# Nanobody swaps against a DUF6482 family protein from Salinicola

Target, possibly one domain of the full protein: MRFEEFVALAQDGQVQRLHIEALSPADYQYRAYIGEESICLLNEDGSPIQERDLSQARQRLRDAGDITNMPLYLVQFMQQFDDLAAGLPRLTHRVPMSIG

Starting nanobody (VHH): EVQLVESGGGVVQPGGSLRLSCVASRIDFSRHLFAWYRQTPGNQRDWLATILTSGRAGYADSVKGRFTVSRDNAKNTVYLQMNSLRPEDTALYYCRDLNADYWGQGTLVTVSS

Modelled complex:
């Protein structure tokens, strides 16, 4: 889902929650939960939006405006991606947060 | 649960071609978006291409014009056609389901002269 499309849905109250996923110390991505499904937020070129840190993620959401009532979570993975490729379960820690 | 199995990696000379496959199971494949990534030792995974449900695709600048992503919904398969391969394309290649947030095990591509 494109970011602008997500913003419109979030402003309309259609987004159940947003996760900021800390995939590595310099790779934070977005996952929106809409209806019974989830989706990664994308740039115009189809690449996943990738923030270098949590402050940049907060700034992007702050700049979108009028989405402060949407539930927001930081998701931290307790395992590296290489462990996940070995078929081990994904261990996560989910922390409520505010856009700031 | 979702399963993604990559295949088609191998050793190839510079200028050569390879076609990677990613077979997905236990999902409604036609409703999911997929991406290809690659990783070299000591680096983060780099996004290469995304294939939408419509079959439209986006590419990273580093592979645009050389790589083509496609999908066959009847076979639950995503492909990465890699042409004009270079030594710097040597990496472990991953398929990702962007809806299920699931990664395959990776398939190794080695380009050496």
């Amino acid at each position: 889902m494109r970011f602008e499309e997500f913003v419109a849905l979030a402003q309309d109250g259609q987004v159940q929650r947003l996760h900021i996923e800390a995939l590595s110390p310099a790779d934070y991505q977005y996952r929106a939960y809409i209806g019974e499904e989830s989706i990664c937020l994308l740039n115009e070129d189809g690449s996943p939006i990738q923030e270098r840190d949590l402050s940049q993620a907060r700034q992007r959401l702050r700049d979108a405006g009028d989405i402060t009532n949407m539930p927001l979570y930081l998701v931290q993975f307790m395992q590296q991606f290489d462990d996940l490729a070995a078929g081990l379960p994904r261990l996560t820690h989910r922390v409520p947060m505010s856009i700031g | 649960e979702v399963q993604l199995v990559e295949s088609g990696g191998g050793v190839v000379q510079p200028g050569g071609s390879l076609r990677l496959s990613c077979v997905a199971s236990r999902i409604d494949f036609s409703r999911h978006l997929f991406a290809w990534y690659r990783q070299t030792p000591g680096n983060q995974r780099d996004w290469l291409a995304t294939i939408l449900t419509s079959g439209r695709a986006g590419y990273a600048d580093s592979v645009k014009g050389r790589f083509t992503v496609s999908r066959d919904n009847a076979k639950n398969t995503v492909y990465l056609q890699m042409n004009s391969l270079r030594p710097e394309d040597t990496a472990l290649y991953y398929c990702r389901d962007l809806n299920a947030d699931y990664w395959g095990q990776g398939t190794l591509v080695t380009v050496s002269s």

The site covered the target's strands around Q29, R31 and E37–C40, its D45–P48 loop, and a loop running from F81 onward. The nanobody met it with CDRs and framework alike. Numbering is sequential along each chain, not an antibody scheme.

Every structure and outcome here was computed, and none rests on a binding measurement. A script chose the swaps, all in the binder, and each step was compared with the incumbent, the best design up to then.

## The CDRs across the target's strands

Step 1 was R31→Y/L98→T/N99→S/D101→Y. Binder R31 had formed a salt bridge with target E37. L98 had rested on target C40, and the backbones of L98 and N99 had hydrogen-bonded to target R31, with N99 also reaching target S38. D101 had paired with target R31 and R90 while sitting near the like-charged E21. The calculation disfavored the variant and found no reliable pose, leaving no way to single out a swap.

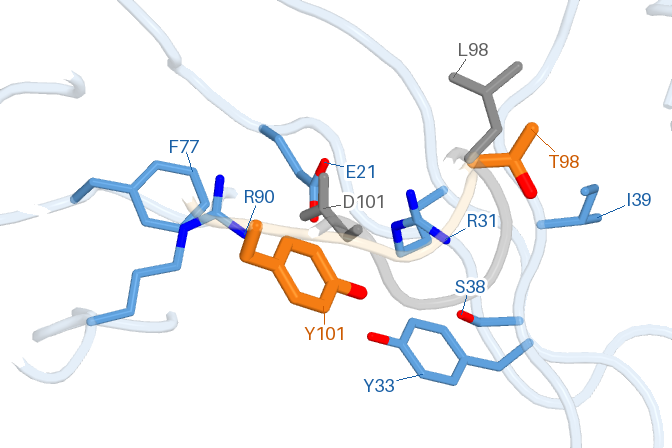
D101→Y and L98→T laid onto the earlier pose near target E21, R31, I39 and R90, with old side chains gray, new ones orange and target residues blue. In every panel, a dashed line is a polar contact in that particular model; the discussion ignores those that don't recur across predictions.

Step 2 tried R31→Q/L33→I/L52→V/Y59→D. Besides the bridge from binder R31, L33 had lain against target I39, Y59 had grazed target D45, and L52 had lacked a steady partner. By the model, this design was less likely to bind, and its placement was uncertain. Losing the bridge or putting an acid near D45 might have contributed.

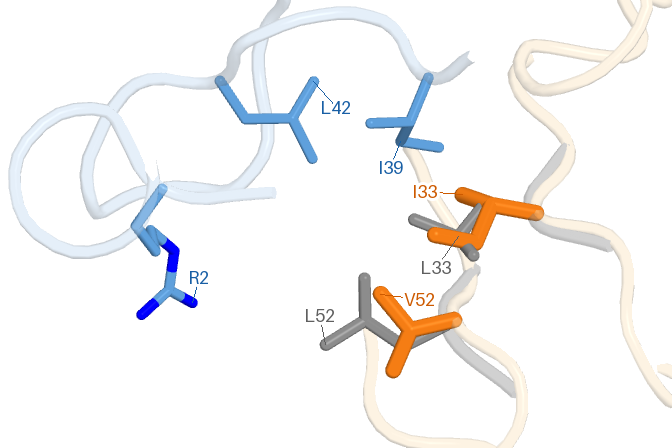
L33→I and L52→V laid onto the earlier pose, with target R2, I39 and L42.

Step 3 made T50→S/R96→K/N99→R/D101→E. T50 had touched target G46 and hydrogen-bonded to its backbone, while R96 had hydrogen-bonded to target Q29. N99 and D101 had both engaged target R31. The set was disfavored by the calculation, with no dependable pose. Three swaps were conservative, but similar chemistry does not ensure the same hydrogen-bond geometry.

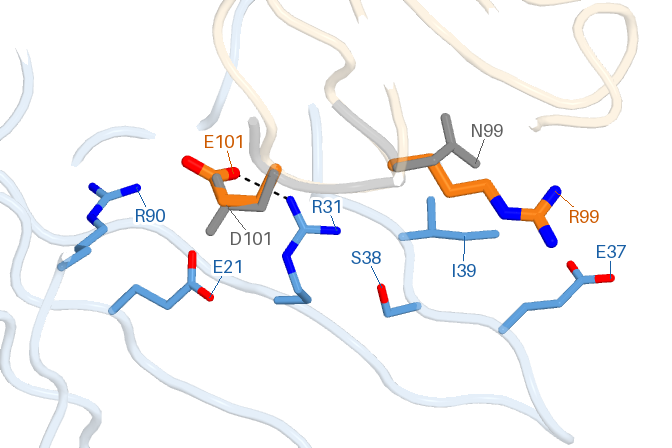
D101→E and N99→R, with target E21, R31, S38 and R90.

## CDR1 and the neighboring loops

Step 4 changed only R31→H, at the binder's bridge to target E37. The model rated it less likely to bind and could not place it confidently. Histidine is shorter and mostly neutral, so it probably could not replace the ion pair.

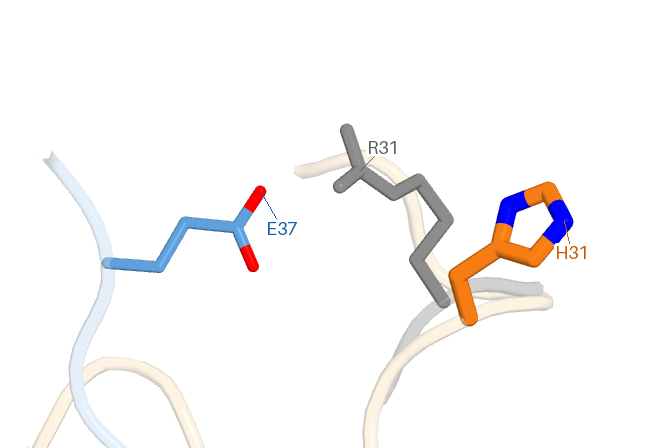
Binder R31→H beside target E37.

Step 5, R31→I, put a hydrophobic side chain in place of that same bridging arginine. It was disfavored by the calculation, and no clear pose emerged. Isoleucine had nothing polar to offer a carboxylate.

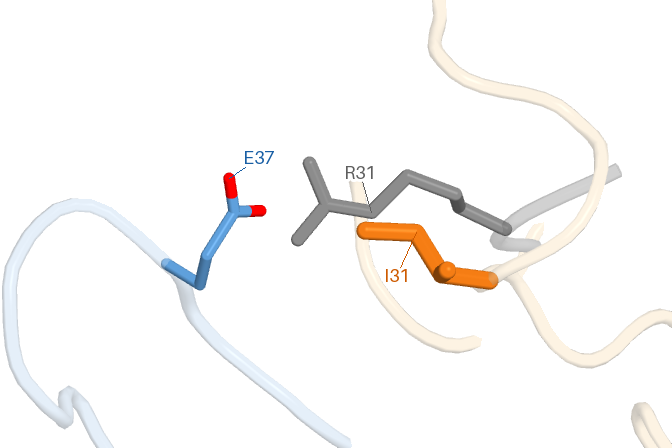
Binder R31→I, with target E37.

Step 6 combined L33→I/G58→K/R96→A/N99→T. The old residues had contacted target I39 (L33), Q29 (R96), and R31 and S38 (N99), while G58 had brushed D45. Binding became less likely, by the model, and the pose was unresolved. Alanine could not have kept the Q29 hydrogen bond, though that was only one possible cause.

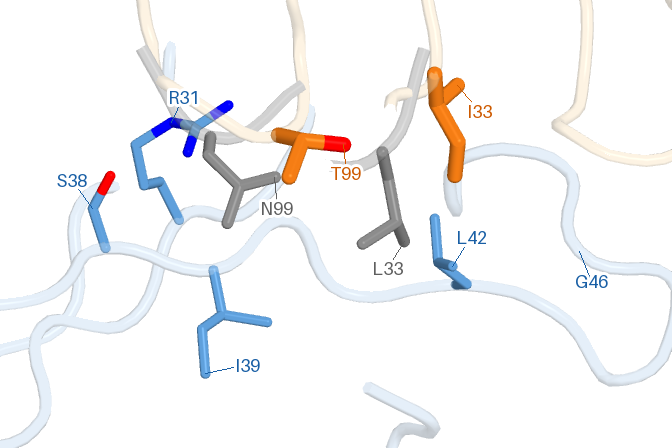
N99→T and L33→I near target R31, S38 and I39.

Step 7 was L33→F/T50→A/L98→P/D101→E, at residues that had touched target I39, G46, C40 and R31, respectively. The calculation disfavored it without settling on a pose. Proline may have distorted the CDR3 backbone, and alanine lacked threonine's hydroxyl, but neither was tested alone.

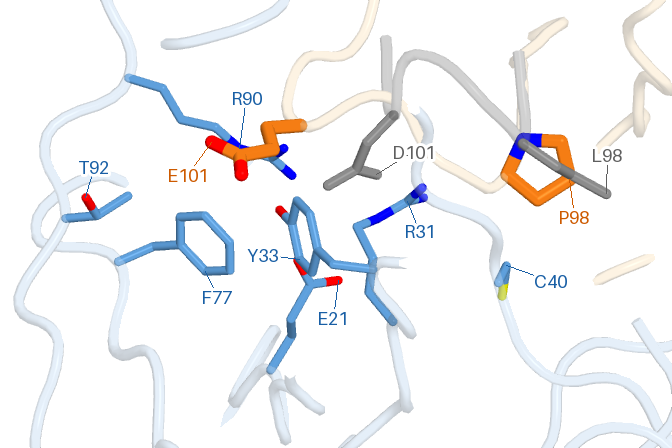
L98→P and D101→E laid onto the earlier pose, with target E21, R31, C40 and R90.

Step 8, L33→T, shortened the side chain lying on target I39. The model judged it about as likely to bind as the incumbent, which stayed. T33 only skimmed I39, and binder W103 lost its contact with target F81. Close packing at position 33 therefore seemed dispensable in this design.

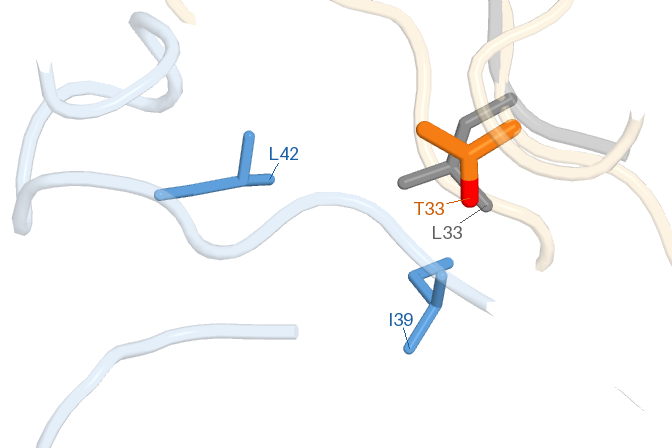
L33→T, with target I39 and L42.

Step 9 replaced the binder's partner for target E37 through R31→T. This variant was less likely to bind, by the model, and had no trustworthy pose. Together with histidine and isoleucine, it suggested that arginine's reach, charge or both mattered.

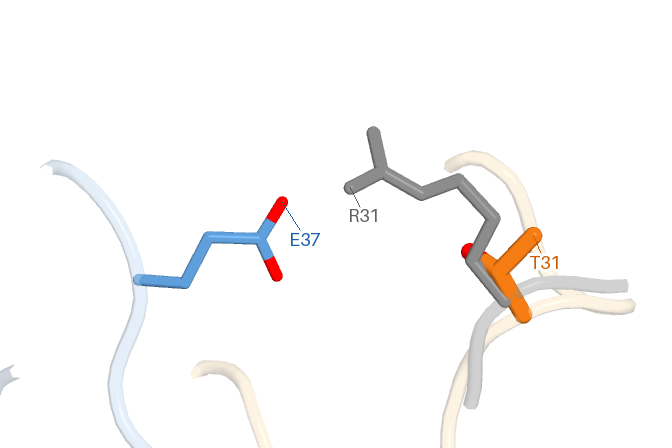
Binder R31→T next to target E37.

Step 10 applied D28→I/H32→S/R56→G/D101→G. Only D101 had held steady contacts, including its bridges to target R31 and R90. The calculation disfavored the combination, whose position on the target was uncertain. Glycine removed the side chain at 101, but the other swaps could also have altered loop shapes.

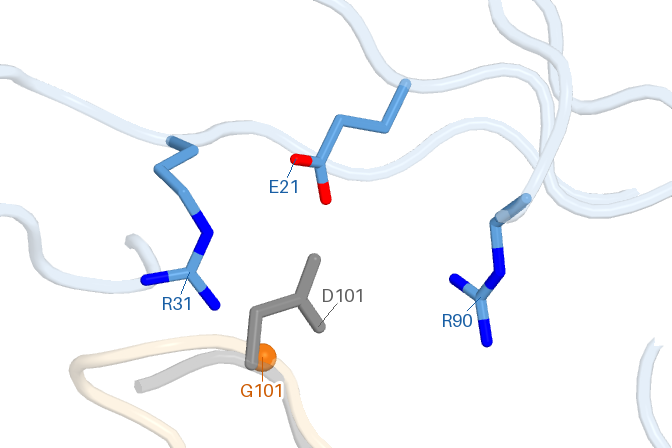
D101→G, with target E21, R31 and R90.

## CDR3 and CDR2 beside the target's loops

Step 11 was D101→L alone, at the aspartate that had bridged target R31 and R90 while lying close to target E21. The calculation favored it, and it became the incumbent. L101 packed against target R31, and a backbone hydrogen bond to that arginine shifted from binder N99 to A100.

Leucine probably relieved repulsion from E21 while covering the arginine's hydrocarbon stem, which apparently outweighed the lost salt bridges. Tyrosine and glycine had also removed the charge, but they differed in shape and had come with other swaps.

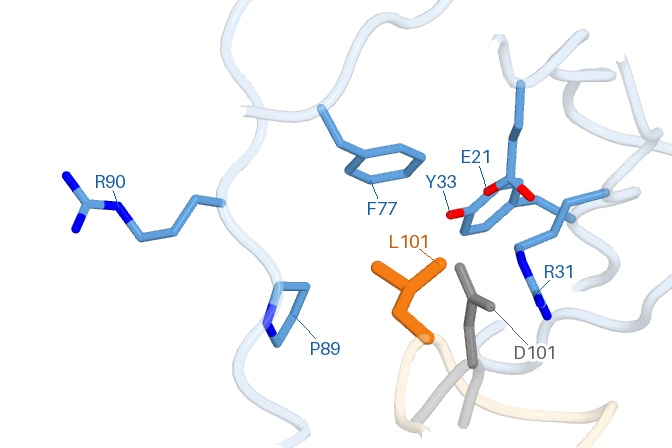
D101→L among target E21, R31, P89 and R90.

Step 12 added L52→Y, at a CDR2 position that had no steady partner. By the model, the result was more likely to bind, and it was carried forward. Y52 lightly touched target L42 and G46. The larger ring plausibly reached surface that leucine had missed, although such faint contacts were only a partial explanation.

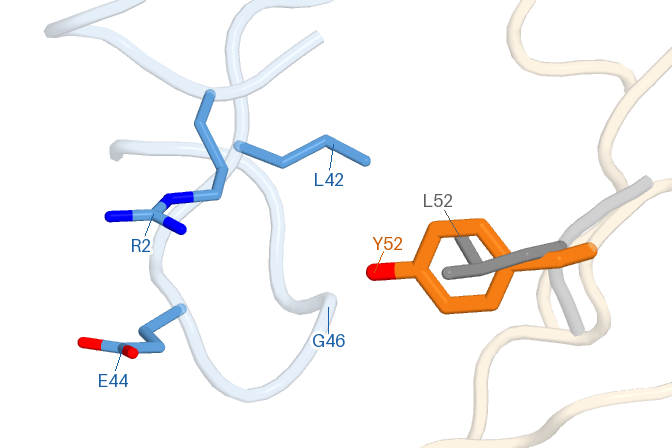
L52→Y, with target L42, E44 and G46.

Step 13 brought S54→T/R56→S/Y59→L/Y102→H. S54 and R56 had made no lasting contacts, Y59 had grazed target D45, and Y102 had rested on target L88. The set was favored by the calculation, so all four swaps joined the incumbent.

H102 lay against target G87 as well as L88, while contacts at the other three positions were unchanged. In the framework, binder Q44 now packed on target D82, and binder R45 made hydrogen bonds to D82 and the backbone of target L84. The nanobody may have settled better against this loop, but no swap could be credited individually.

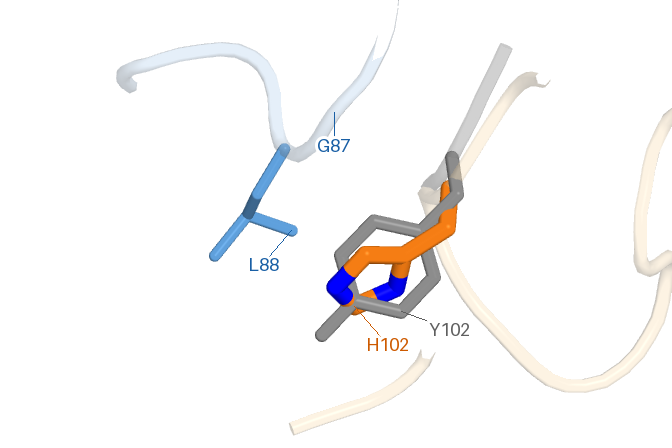
Y102→H beside target G87 and L88.

## Side chains around target R31 and C40

Step 14 tested L33→M/L59→F/R96→W/L101→E. L33 had contacted target I39, and L59 had brushed D45. R96 had engaged target Q29 and F81, while L101 had by then nestled against target R31, L88 and P89. The model found this variant far less likely to bind and gave it no firm pose. An acid back near target E21 and a bulky ring at 96 were both plausible causes.

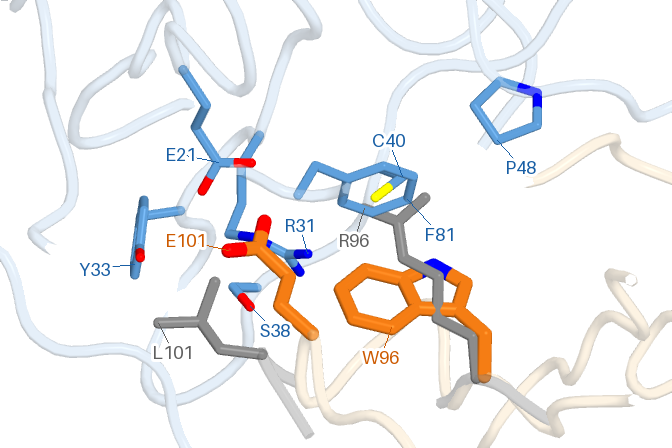
L101→E and R96→W laid onto the earlier pose, with target E21, R31, C40 and F81.

Step 15 was L33→A/Y52→F/A100→P/H102→Y. L33 had packed on target I39, Y52 on L42, and H102 on G87 and L88, while A100's backbone had hydrogen-bonded to target R31. The calculation strongly disfavored it.

A33 lost I39, and P100 only grazed target R31 and S38, with the backbone bond returning to N99. F52 and Y102 still packed against the target, but the framework contacts gained in step 13 disappeared. Proline may have reshaped CDR3, though the blame could not be divided.

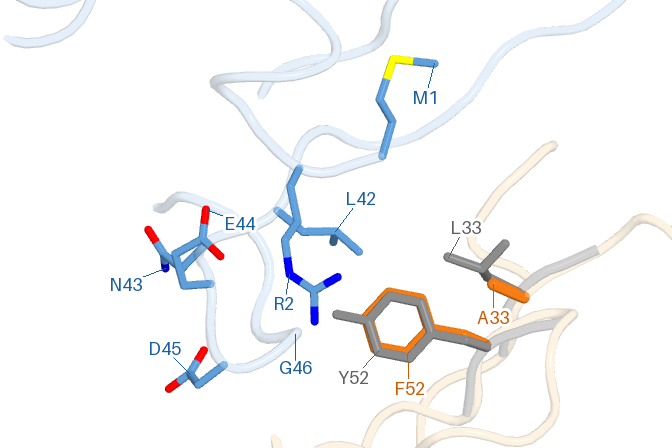
Y52→F and L33→A near target L42, D45 and G46.

Step 16 made the single swap L98→I. The leucine had packed on target C40, shared a backbone-to-backbone hydrogen bond with it, and bonded through its backbone to target R31. Binding was far less likely, by the model.

I98 kept the R31 bond but lost both C40 contacts, and the step 13 framework contacts vanished here too. Branching next to the backbone probably fitted poorly against the target strand and shifted the whole nanobody.

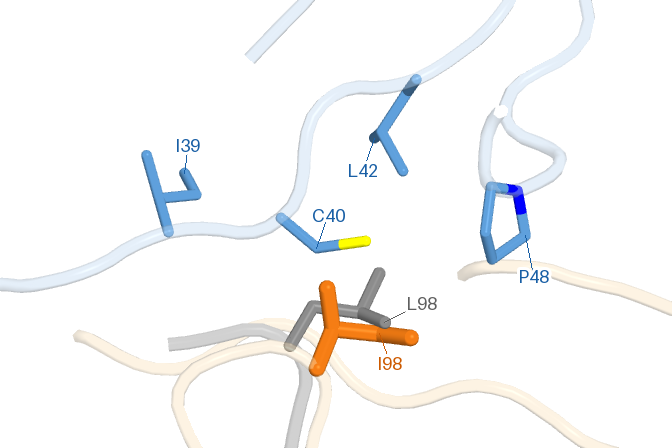
L98→I, with target I39, C40, L42 and P48.

## The resulting interface

The best design was the step 13 incumbent, carrying L52→Y/S54→T/R56→S/Y59→L/D101→L/Y102→H. By the model, it was far more likely to bind than the start, and its predicted interface was confident.

Its sequence: EVQLVESGGGVVQPGGSLRLSCVASRIDFSRHLFAWYRQTPGNQRDWLATIYTTGSAGLADSVKGRFTVSRDNAKNTVYLQMNSLRPEDTALYYCRDLNALHWGQGTLVTVSS

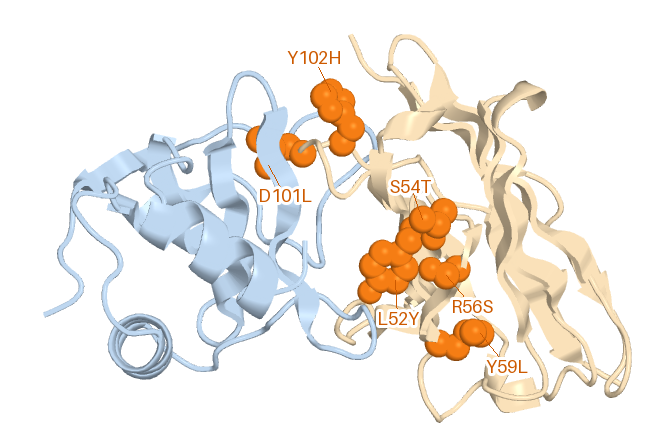
The whole final complex, with the target pale blue, the binder pale orange and side chains that differ from the start as orange spheres.

## What this target wants from a binder

The predictions favored a CDR3 fitted closely along target R31 and S38–C40. That meant leucine at binder 98, backbone hydrogen bonds from 98–100, and leucine over aspartate at 101. In CDR2 they favored tyrosine at 52, which ended up against target L42. H102 belonged to a favored set but was never isolated.

Binder T50 and W47 held the target's D45–P48 loop, and R96 reached target Q29. Framework Q39, Q44, R45 and W103 held the target's F81–G87 stretch. None of these was swapped alone, so their individual importance remained unknown.

Arginine was preferred at binder 31 in the starting design, although its bridge to target E37 was not among the final contacts. Position 33 tolerated threonine. The calculations argued against isoleucine at 98, an acid at 101, and histidine, isoleucine or threonine at 31. Proline in CDR3 was also suspect, but only on the evidence of combined swaps.